# Nanobody variants against a calponin-homology domain

The target is the calponin-homology (CH) domain-containing protein from Rotaria sordida.

Target sequence: MAQLGPSYGSLLANQRKIAAKRDPNLDREVQEWIEAIIGEKFPDIPYEDAIKDGVILCKLMNKLQPNAIPKYATSGGSFKLRENISLFQNAARDYGIAEAELFQSIDLFEKRNIPQVTRCLFAVAREARKHKFNGPLLASTMSQANTRESVGGK

Starting nanobody, numbered sequentially along the chain: QVQLAETGGGLVQPGGARTLSCAASESIPVPVAMGWYRQAPGKPRELVAEITSRGETYYGDSLKGRFTISRDNAANTVNLQMNNLAPEDTALYYCNAAYSAGRGFKDYWGQGTQVTVSS

The two are predicted to dock like this:
């Protein structure tokens, strides 16, 4: 176990690359869309912390598809709240989100890749348009119009 | 395949103290969270304490002031210091370790260690 020094260094280098891809404007745009759908403002803490326990994300999916997540935790230890992240991803998959657009649980729970989490939420918004969701739509159709299928960009 | 080795249970007098310890097998990466749950006869299992790899702690509602969780990531070990024990703390205490598993988490549970506070 003590021989994980090189993986710690590689982890830090990867985290810096991921942080450089973070776009606060995209985070804010998706946050405002989610707030409009669930009828609640995010708590006054950083975006990634507000969605970390999965509660807001579960509320989102239930608005997009009633009863998509019949039961999820709103309080309790991290075990119950971590299950919310899995429930969200299962609901998103059932809603039509491709595996490539989902995120790893650790991306959100340990904030290792917030850009991927935000990309997933944009994918959910695009899917809502396909479902003809009768409610607020994400204003940025630019992400759909400007999406270039990434080659190596991931 | 992850094994959780729980130690520290047993009989204790009211007002006494105990330290529970749980170690995950050495062949497994650092869990994202480790913690303790307990179950008394005829009652549901409840959260006692959890600590994440980032050091964030969570405690059950009535336990926060008497119990302290700590973690040694290098040894994949979590410890629960229990002070001022009372008969209502008598329970089977289960260790839990959570690992990242793709889009979700995988949780492992120990077999439990009994703590009995004699009245």
């Amino acid at each position: 176990m003590a021989q994980l020094g090189p993986s710690y260094g590689s982890l830090l280098a990867n985290q810096r690359k991921i942080a450089a891809k973070r776009d606060p404007n995209l985070d804010r745009e998706v946050q405002e869309w989610i707030e409009a759908i669930i009828g609640e403002k995010f708590p006054d803490i950083p975006y990634e912390d507000a969605i970390k326990d999965g509660v807001i994300l579960c509320k989102l999916m239930n608005k997009l598809q009633p009863n998509a997540i019949p039961k999820y935790a709103t309080s309790g230890g991290s075990f119950k709240l971590r299950e919310n992240i899995s429930l969200f991803q299962n609901a998103a998959r059932d809603y039509g989100i491709a595996e490539a657009e989902l995120f790893q649980s650790i991306d959100l729970f340990e904030k290792r890749n917030i850009p991927q989490v935000t990309r997933c939420l944009f994918a959910v918004a695009r899917e809502a348009r396909k479902h003809k969701f009768n409610g607020p739509l994400l204003a940025s159709t630019m992400s759909q119009a400007n999406t270039r299928e990434s080659v190596g960009g991931k | 395949q992850v094994q959780l080795a729980e130690t520290g249970g047993g009989l204790v007098q009211p007002g006494g103290a105990r330290t529970l310890s749980c170690a995950a097998s050495e062949s497994i990466p650092v869990p994202v969270a480790m913690g303790w749950y307990r179950q008394a006869p005829g009652k549901p299992r409840e959260l006692v304490a959890e600590i994440t790899s980032r050091g964030e702690t969570y405690y059950g509602d009535s336990l926060k002031g008497r119990f302290t969780i700590s973690r040694d990531n290098a040894a994949n070990t979590v410890n629960l210091q229990m002070n001022n024990l009372a008969p209502e703390d008598t329970a089977l205490y289960y260790c839990n370790a959570a690992y990242s598993a793709g889009r979700g988490f995988k949780d492992y549970w120990g077999q439990g260690t009994q703590v009995t506070v004699s009245s």

All structures and binding outcomes here were predicted by a model, not measured.

## E56Y

Replacing the nanobody's Glu56 with tyrosine left predicted affinity about the same. In CDR2, the glutamate had formed a salt bridge with target Lys52, while tyrosine found no lasting contact. The bridge therefore seemed dispensable. The starting design remained the template, the best design so far.

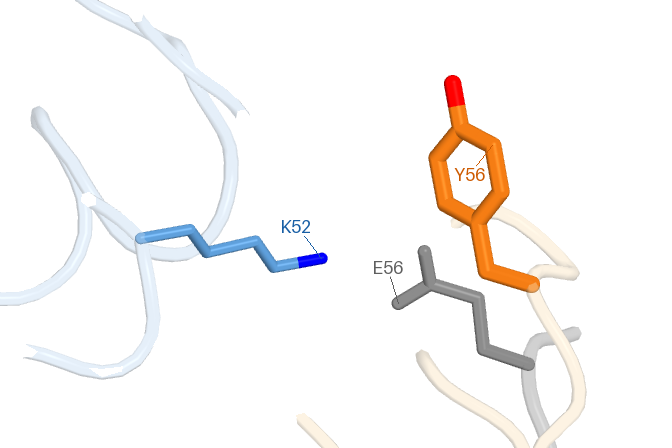
E56Y near target Lys52, with the old side chain gray, the new one orange and target residues blue. Throughout, dashed lines are the polar contacts of just the one model drawn; the description keeps to bonds found in a majority of the models.

## S100K

With lysine at CDR3 position 100, the nanobody was far less likely to bind, by the model. Ser100 had rested against target Ile106, but the variant could not be placed reliably. A long, charged side chain may fit poorly beside that hydrophobic residue.

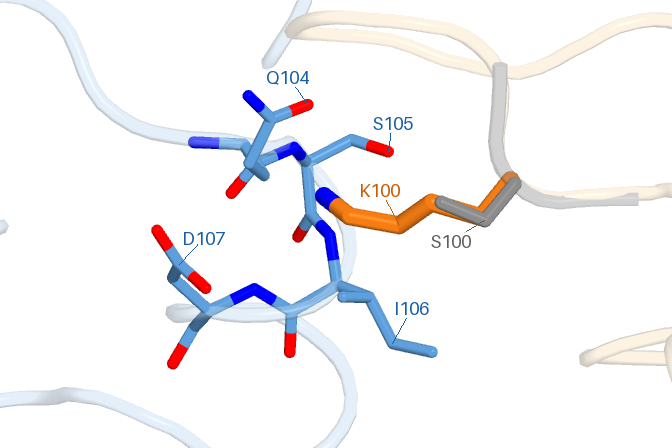
S100K overlaid on the template's pose, near target Gln104, Ser105 and Ile106.

## F105Y

Predicted affinity fell sharply when the nanobody's Phe105 became tyrosine. This CDR3 ring had nestled among target Arg82, Ile85, Ser105 and Phe109, and the variant had no dependable binding pose. The added hydroxyl probably lacked room or a hydrogen-bonding partner.

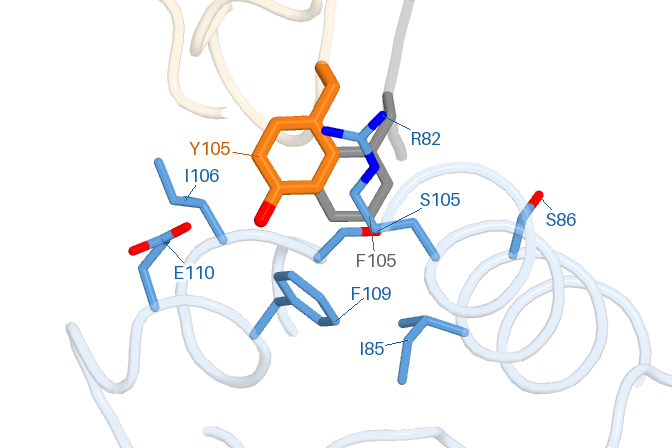
F105Y among target Arg82, Ile85, Ser105 and Phe109.

## E50T

Threonine at CDR2 position 50 caused a large decrease in predicted affinity. Glu50 had hydrogen-bonded to target Ser78 and to the backbone of both Ser78 and Phe79. The model found no convincing complex, plausibly because threonine is too short to reach those partners.

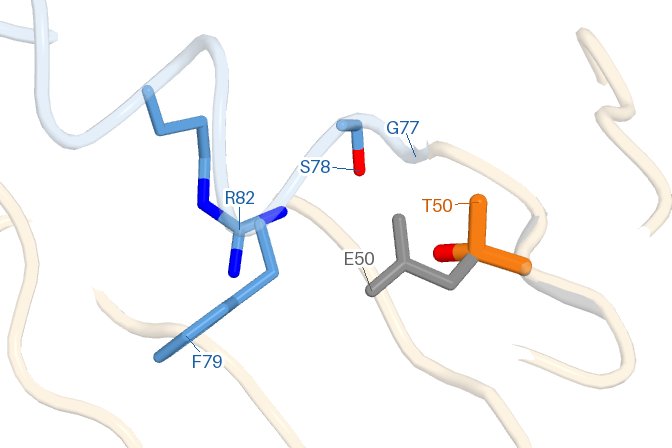
E50T overlaid on the template's pose, near target Ser78 and Phe79.

## T52Y

The model rated T52Y about as likely to bind as the template. Like the threonine, the new CDR2 tyrosine lay against target Phe109, and it added a hydrogen bond to target Ser78. Framework Tyr37 also met target Phe79. The extra contacts brought no clear benefit, and the template kept Thr52.

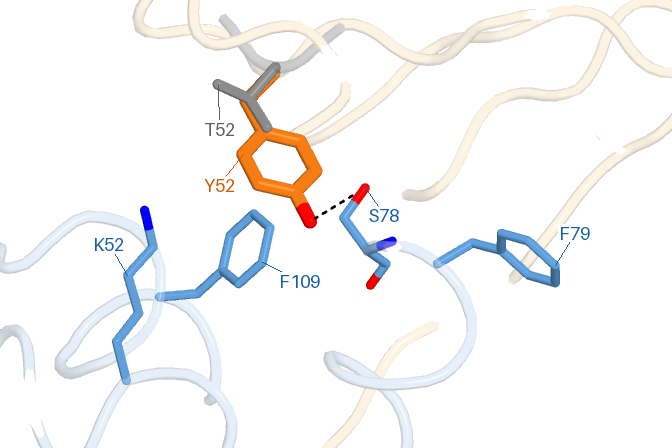
T52Y with target Ser78, Phe79 and Phe109.

## G104P

Proline at CDR3 position 104 made binding much less likely, by the model. The backbone of Gly104 had hydrogen-bonded to target Ser105, whereas the variant's placement was uncertain. Proline restricts the backbone and lacks an amide hydrogen, either of which could have disrupted that bond.

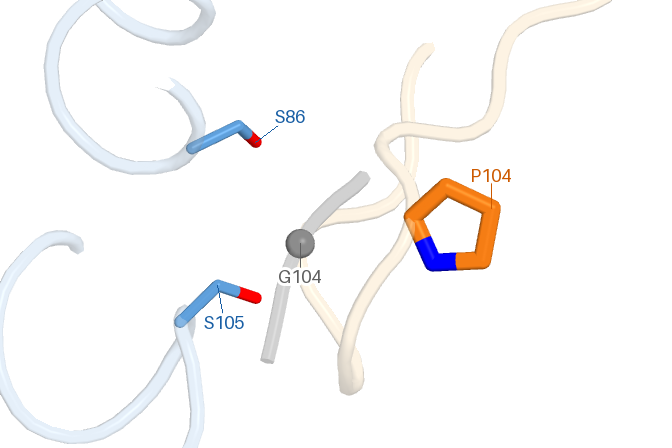
G104P overlaid on the template's pose, near target Ser86 and Ser105.

## F105V

Exchanging the nanobody's Phe105 for valine greatly decreased predicted affinity, leaving no reliable pose. Valine is hydrophobic but probably too small to span target Arg82, Ile85, Ser105 and Phe109. Together with the tyrosine result, this suggested a site particular about shape.

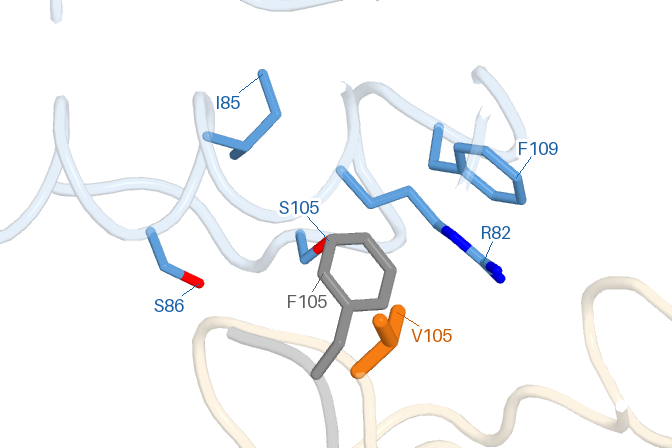
F105V among target Arg82, Ile85, Ser105 and Phe109.

## A98Y

The A98Y variant was far less likely to bind, according to the model. Ala98 in CDR3 had only grazed target Arg82, and with tyrosine no credible complex emerged. There may have been too little space for a ring.

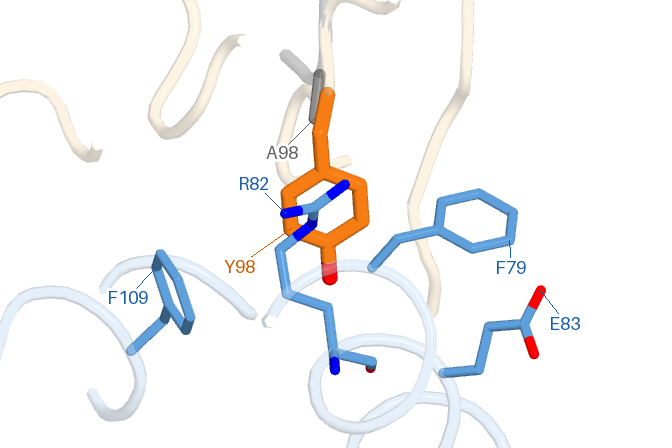
A98Y overlaid on the template's pose, near target Phe79, Arg82 and Phe109.

## G104L

Predicted affinity increased with leucine at nanobody position 104. Leucine preserved glycine's backbone hydrogen bond to target Ser105 and added side-chain contact with target Ser86. Next door, the nanobody's Arg103 gained a hydrogen bond to target Asn90 and traded one to the backbone of target Glu99 for close contact with that residue.

Unlike proline, leucine apparently covered more surface while leaving the backbone free to bond. This variant became the template.

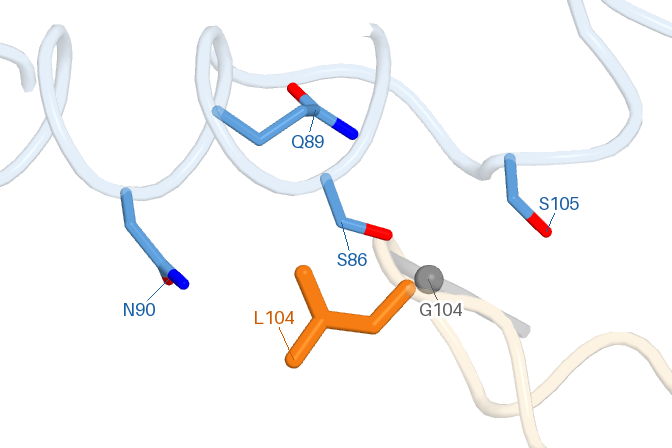
G104L with target Ser86, Asn90 and Ser105.

## A98G

On the Leu104 template, glycine at nanobody position 98 lowered predicted affinity steeply. Ala98 now sat against target Arg82, and without its methyl group the model could not settle on a pose. Lost contact or a looser CDR3 may have mattered in this setting. Ala98 stayed in the template.

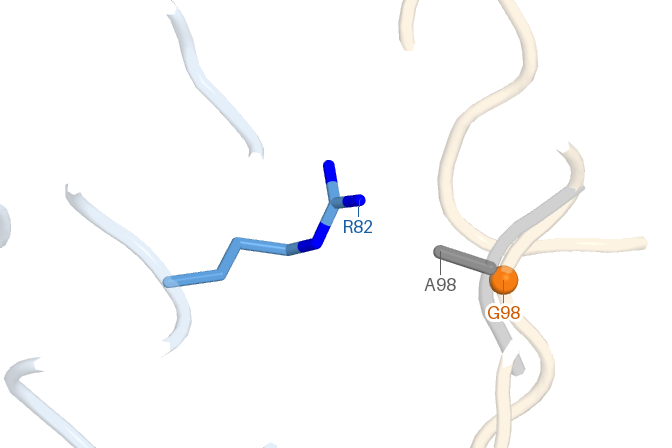
A98G overlaid on the template's pose, beside target Arg82.

## F105E

Glutamate in place of the nanobody's Phe105 made binding far less likely in the model, with no trustworthy pose. Although target Arg82 offered a possible charge partner, the ring had also touched target Ile85, Ser105 and Phe109. A carboxylate presumably could not replace that broad nonpolar surface.

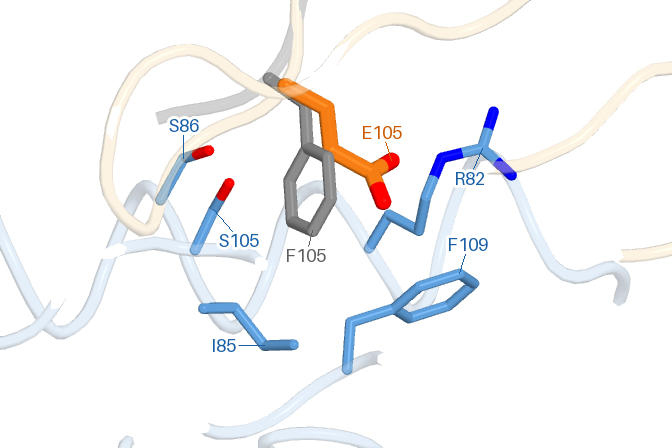
F105E overlaid on the template's pose, among target Arg82, Ile85, Ser105 and Phe109.

## Y58P

Changing Tyr58 in CDR2 to proline raised predicted affinity. The tyrosine had no persistent target contact in this template, and proline only brushed target Ser78. Elsewhere, the nanobody's Asn96 gained a hydrogen bond to target Arg82, its Arg103 lost the bond to target Asn90, and its Arg54 approached the like-charged target Lys111.

These mixed changes did not clearly explain the gain, though proline may have steadied CDR2. The substitution joined Leu104 in the template.

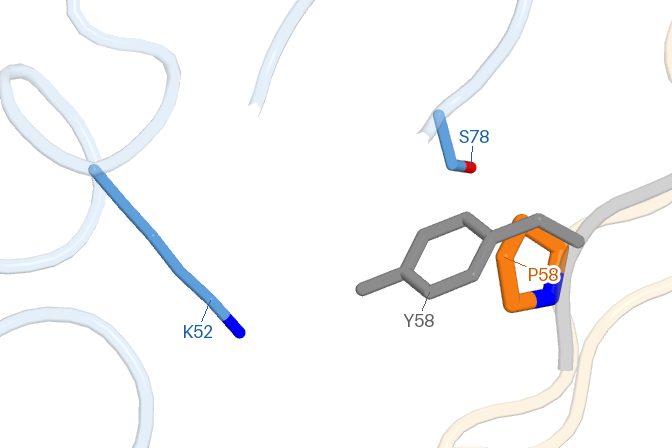
Y58P near target Lys52 and Ser78.

## R103K

Predicted affinity was essentially unchanged by lysine at CDR3 position 103. Both arginine and lysine formed a salt bridge with target Glu99, a backbone hydrogen bond to target Gln89 and a contact with target Leu102. Lysine also reached target Phe103, Gln104 and the Glu99 backbone, and avoided arginine's proximity to target Arg93.

Either long, positive side chain seemed adequate, and the template retained Arg103.

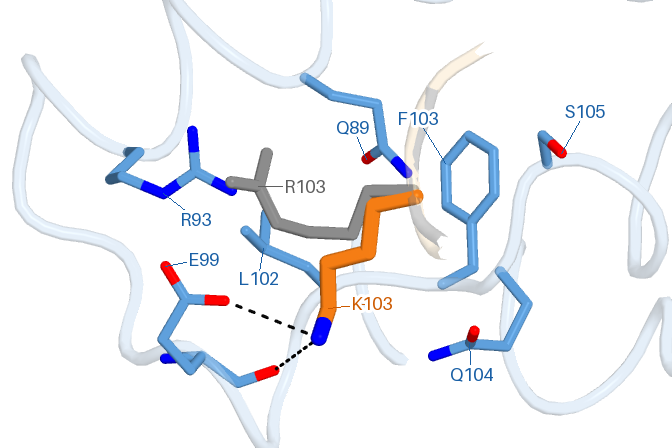
R103K with target Gln89, Arg93, Glu99 and Leu102.

## S100Q

With glutamine at position 100, the nanobody was less likely to bind, by the model. In this template Ser100 hydrogen-bonded to target Ser105; glutamine instead bonded to target Gln104 and leaned on target Ile106. The nanobody's Gly102 lost its backbone bonds to target Ser105, while its Arg103 gained such bonds.

The longer side chain apparently shifted the loop, consistent with lysine's poor predicted fit here. Ser100 was kept.

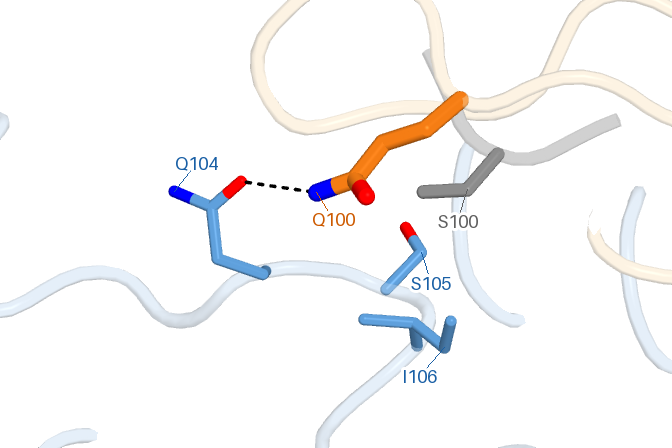
S100Q with target Gln104, Ser105 and Ile106.

## A98G alongside Pro58 and Leu104

On the template carrying Pro58 and Leu104, A98G increased predicted affinity. Glycine made only glancing contact with target Arg82, where alanine had sat closely. The nanobody's Glu50 gave up a salt bridge with target Arg82 and engaged target Ser78, including its backbone, while framework Tyr37 met target Gly77. Also lost were the bridge from nanobody Glu56 to target Lys52 and side-chain contact between nanobody Arg103 and target Gln89.

Removing the methyl may have let the interface resettle. Pro58 was the only sequence difference from the earlier A98G variant, so glycine's predicted benefit depended on it. This variant became the template.

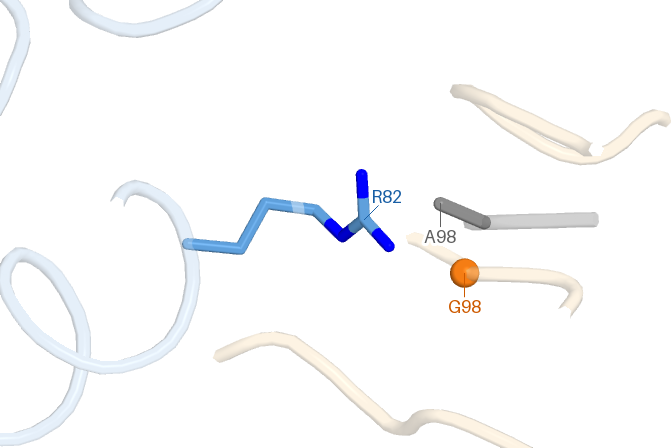
A98G beside target Arg82.

## The resulting design

The best design combined Y58P, A98G and G104L. By the model, it was far more likely to bind than the starting nanobody, and its interface was predicted with confidence.

Final sequence: QVQLAETGGGLVQPGGARTLSCAASESIPVPVAMGWYRQAPGKPRELVAEITSRGETPYGDSLKGRFTISRDNAANTVNLQMNNLAPEDTALYYCNAGYSAGRLFKDYWGQGTQVTVSS

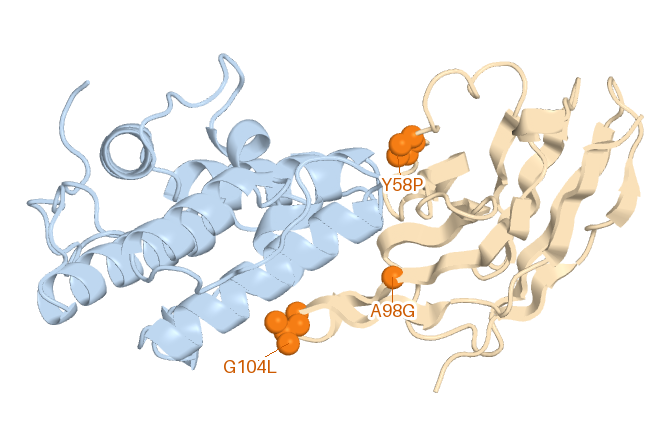
The whole final complex, with the target pale blue, the nanobody pale orange and side chains that differ from the start as orange spheres.

## What this target wants

The predictions favored a CDR3 centered on Phe105, against target Arg82, Ile85, Ser105 and Phe109. Beside it, they preferred leucine at 104 to cover target Ser86, arginine or lysine at 103 to pair with target Glu99, and a small serine at 100. The nanobody's Ser100, Gly102 and Leu104 all hydrogen-bonded to target Ser105.

In CDR2, the model favored glutamate at 50 to reach target Ser78, and proline over tyrosine at 58. Several untested nanobody positions completed the interface: Tyr37, Asp107 and Trp109 around target Phe79, Asn96 and Asp107 at target Arg82, and Ser53 and Arg54 at target Glu110.

The predictions argued against tyrosine, valine or glutamate at nanobody position 105, proline at 104, long side chains at 100, tyrosine at 98 and threonine at 50. They favored glycine at 98 only once Pro58 was present.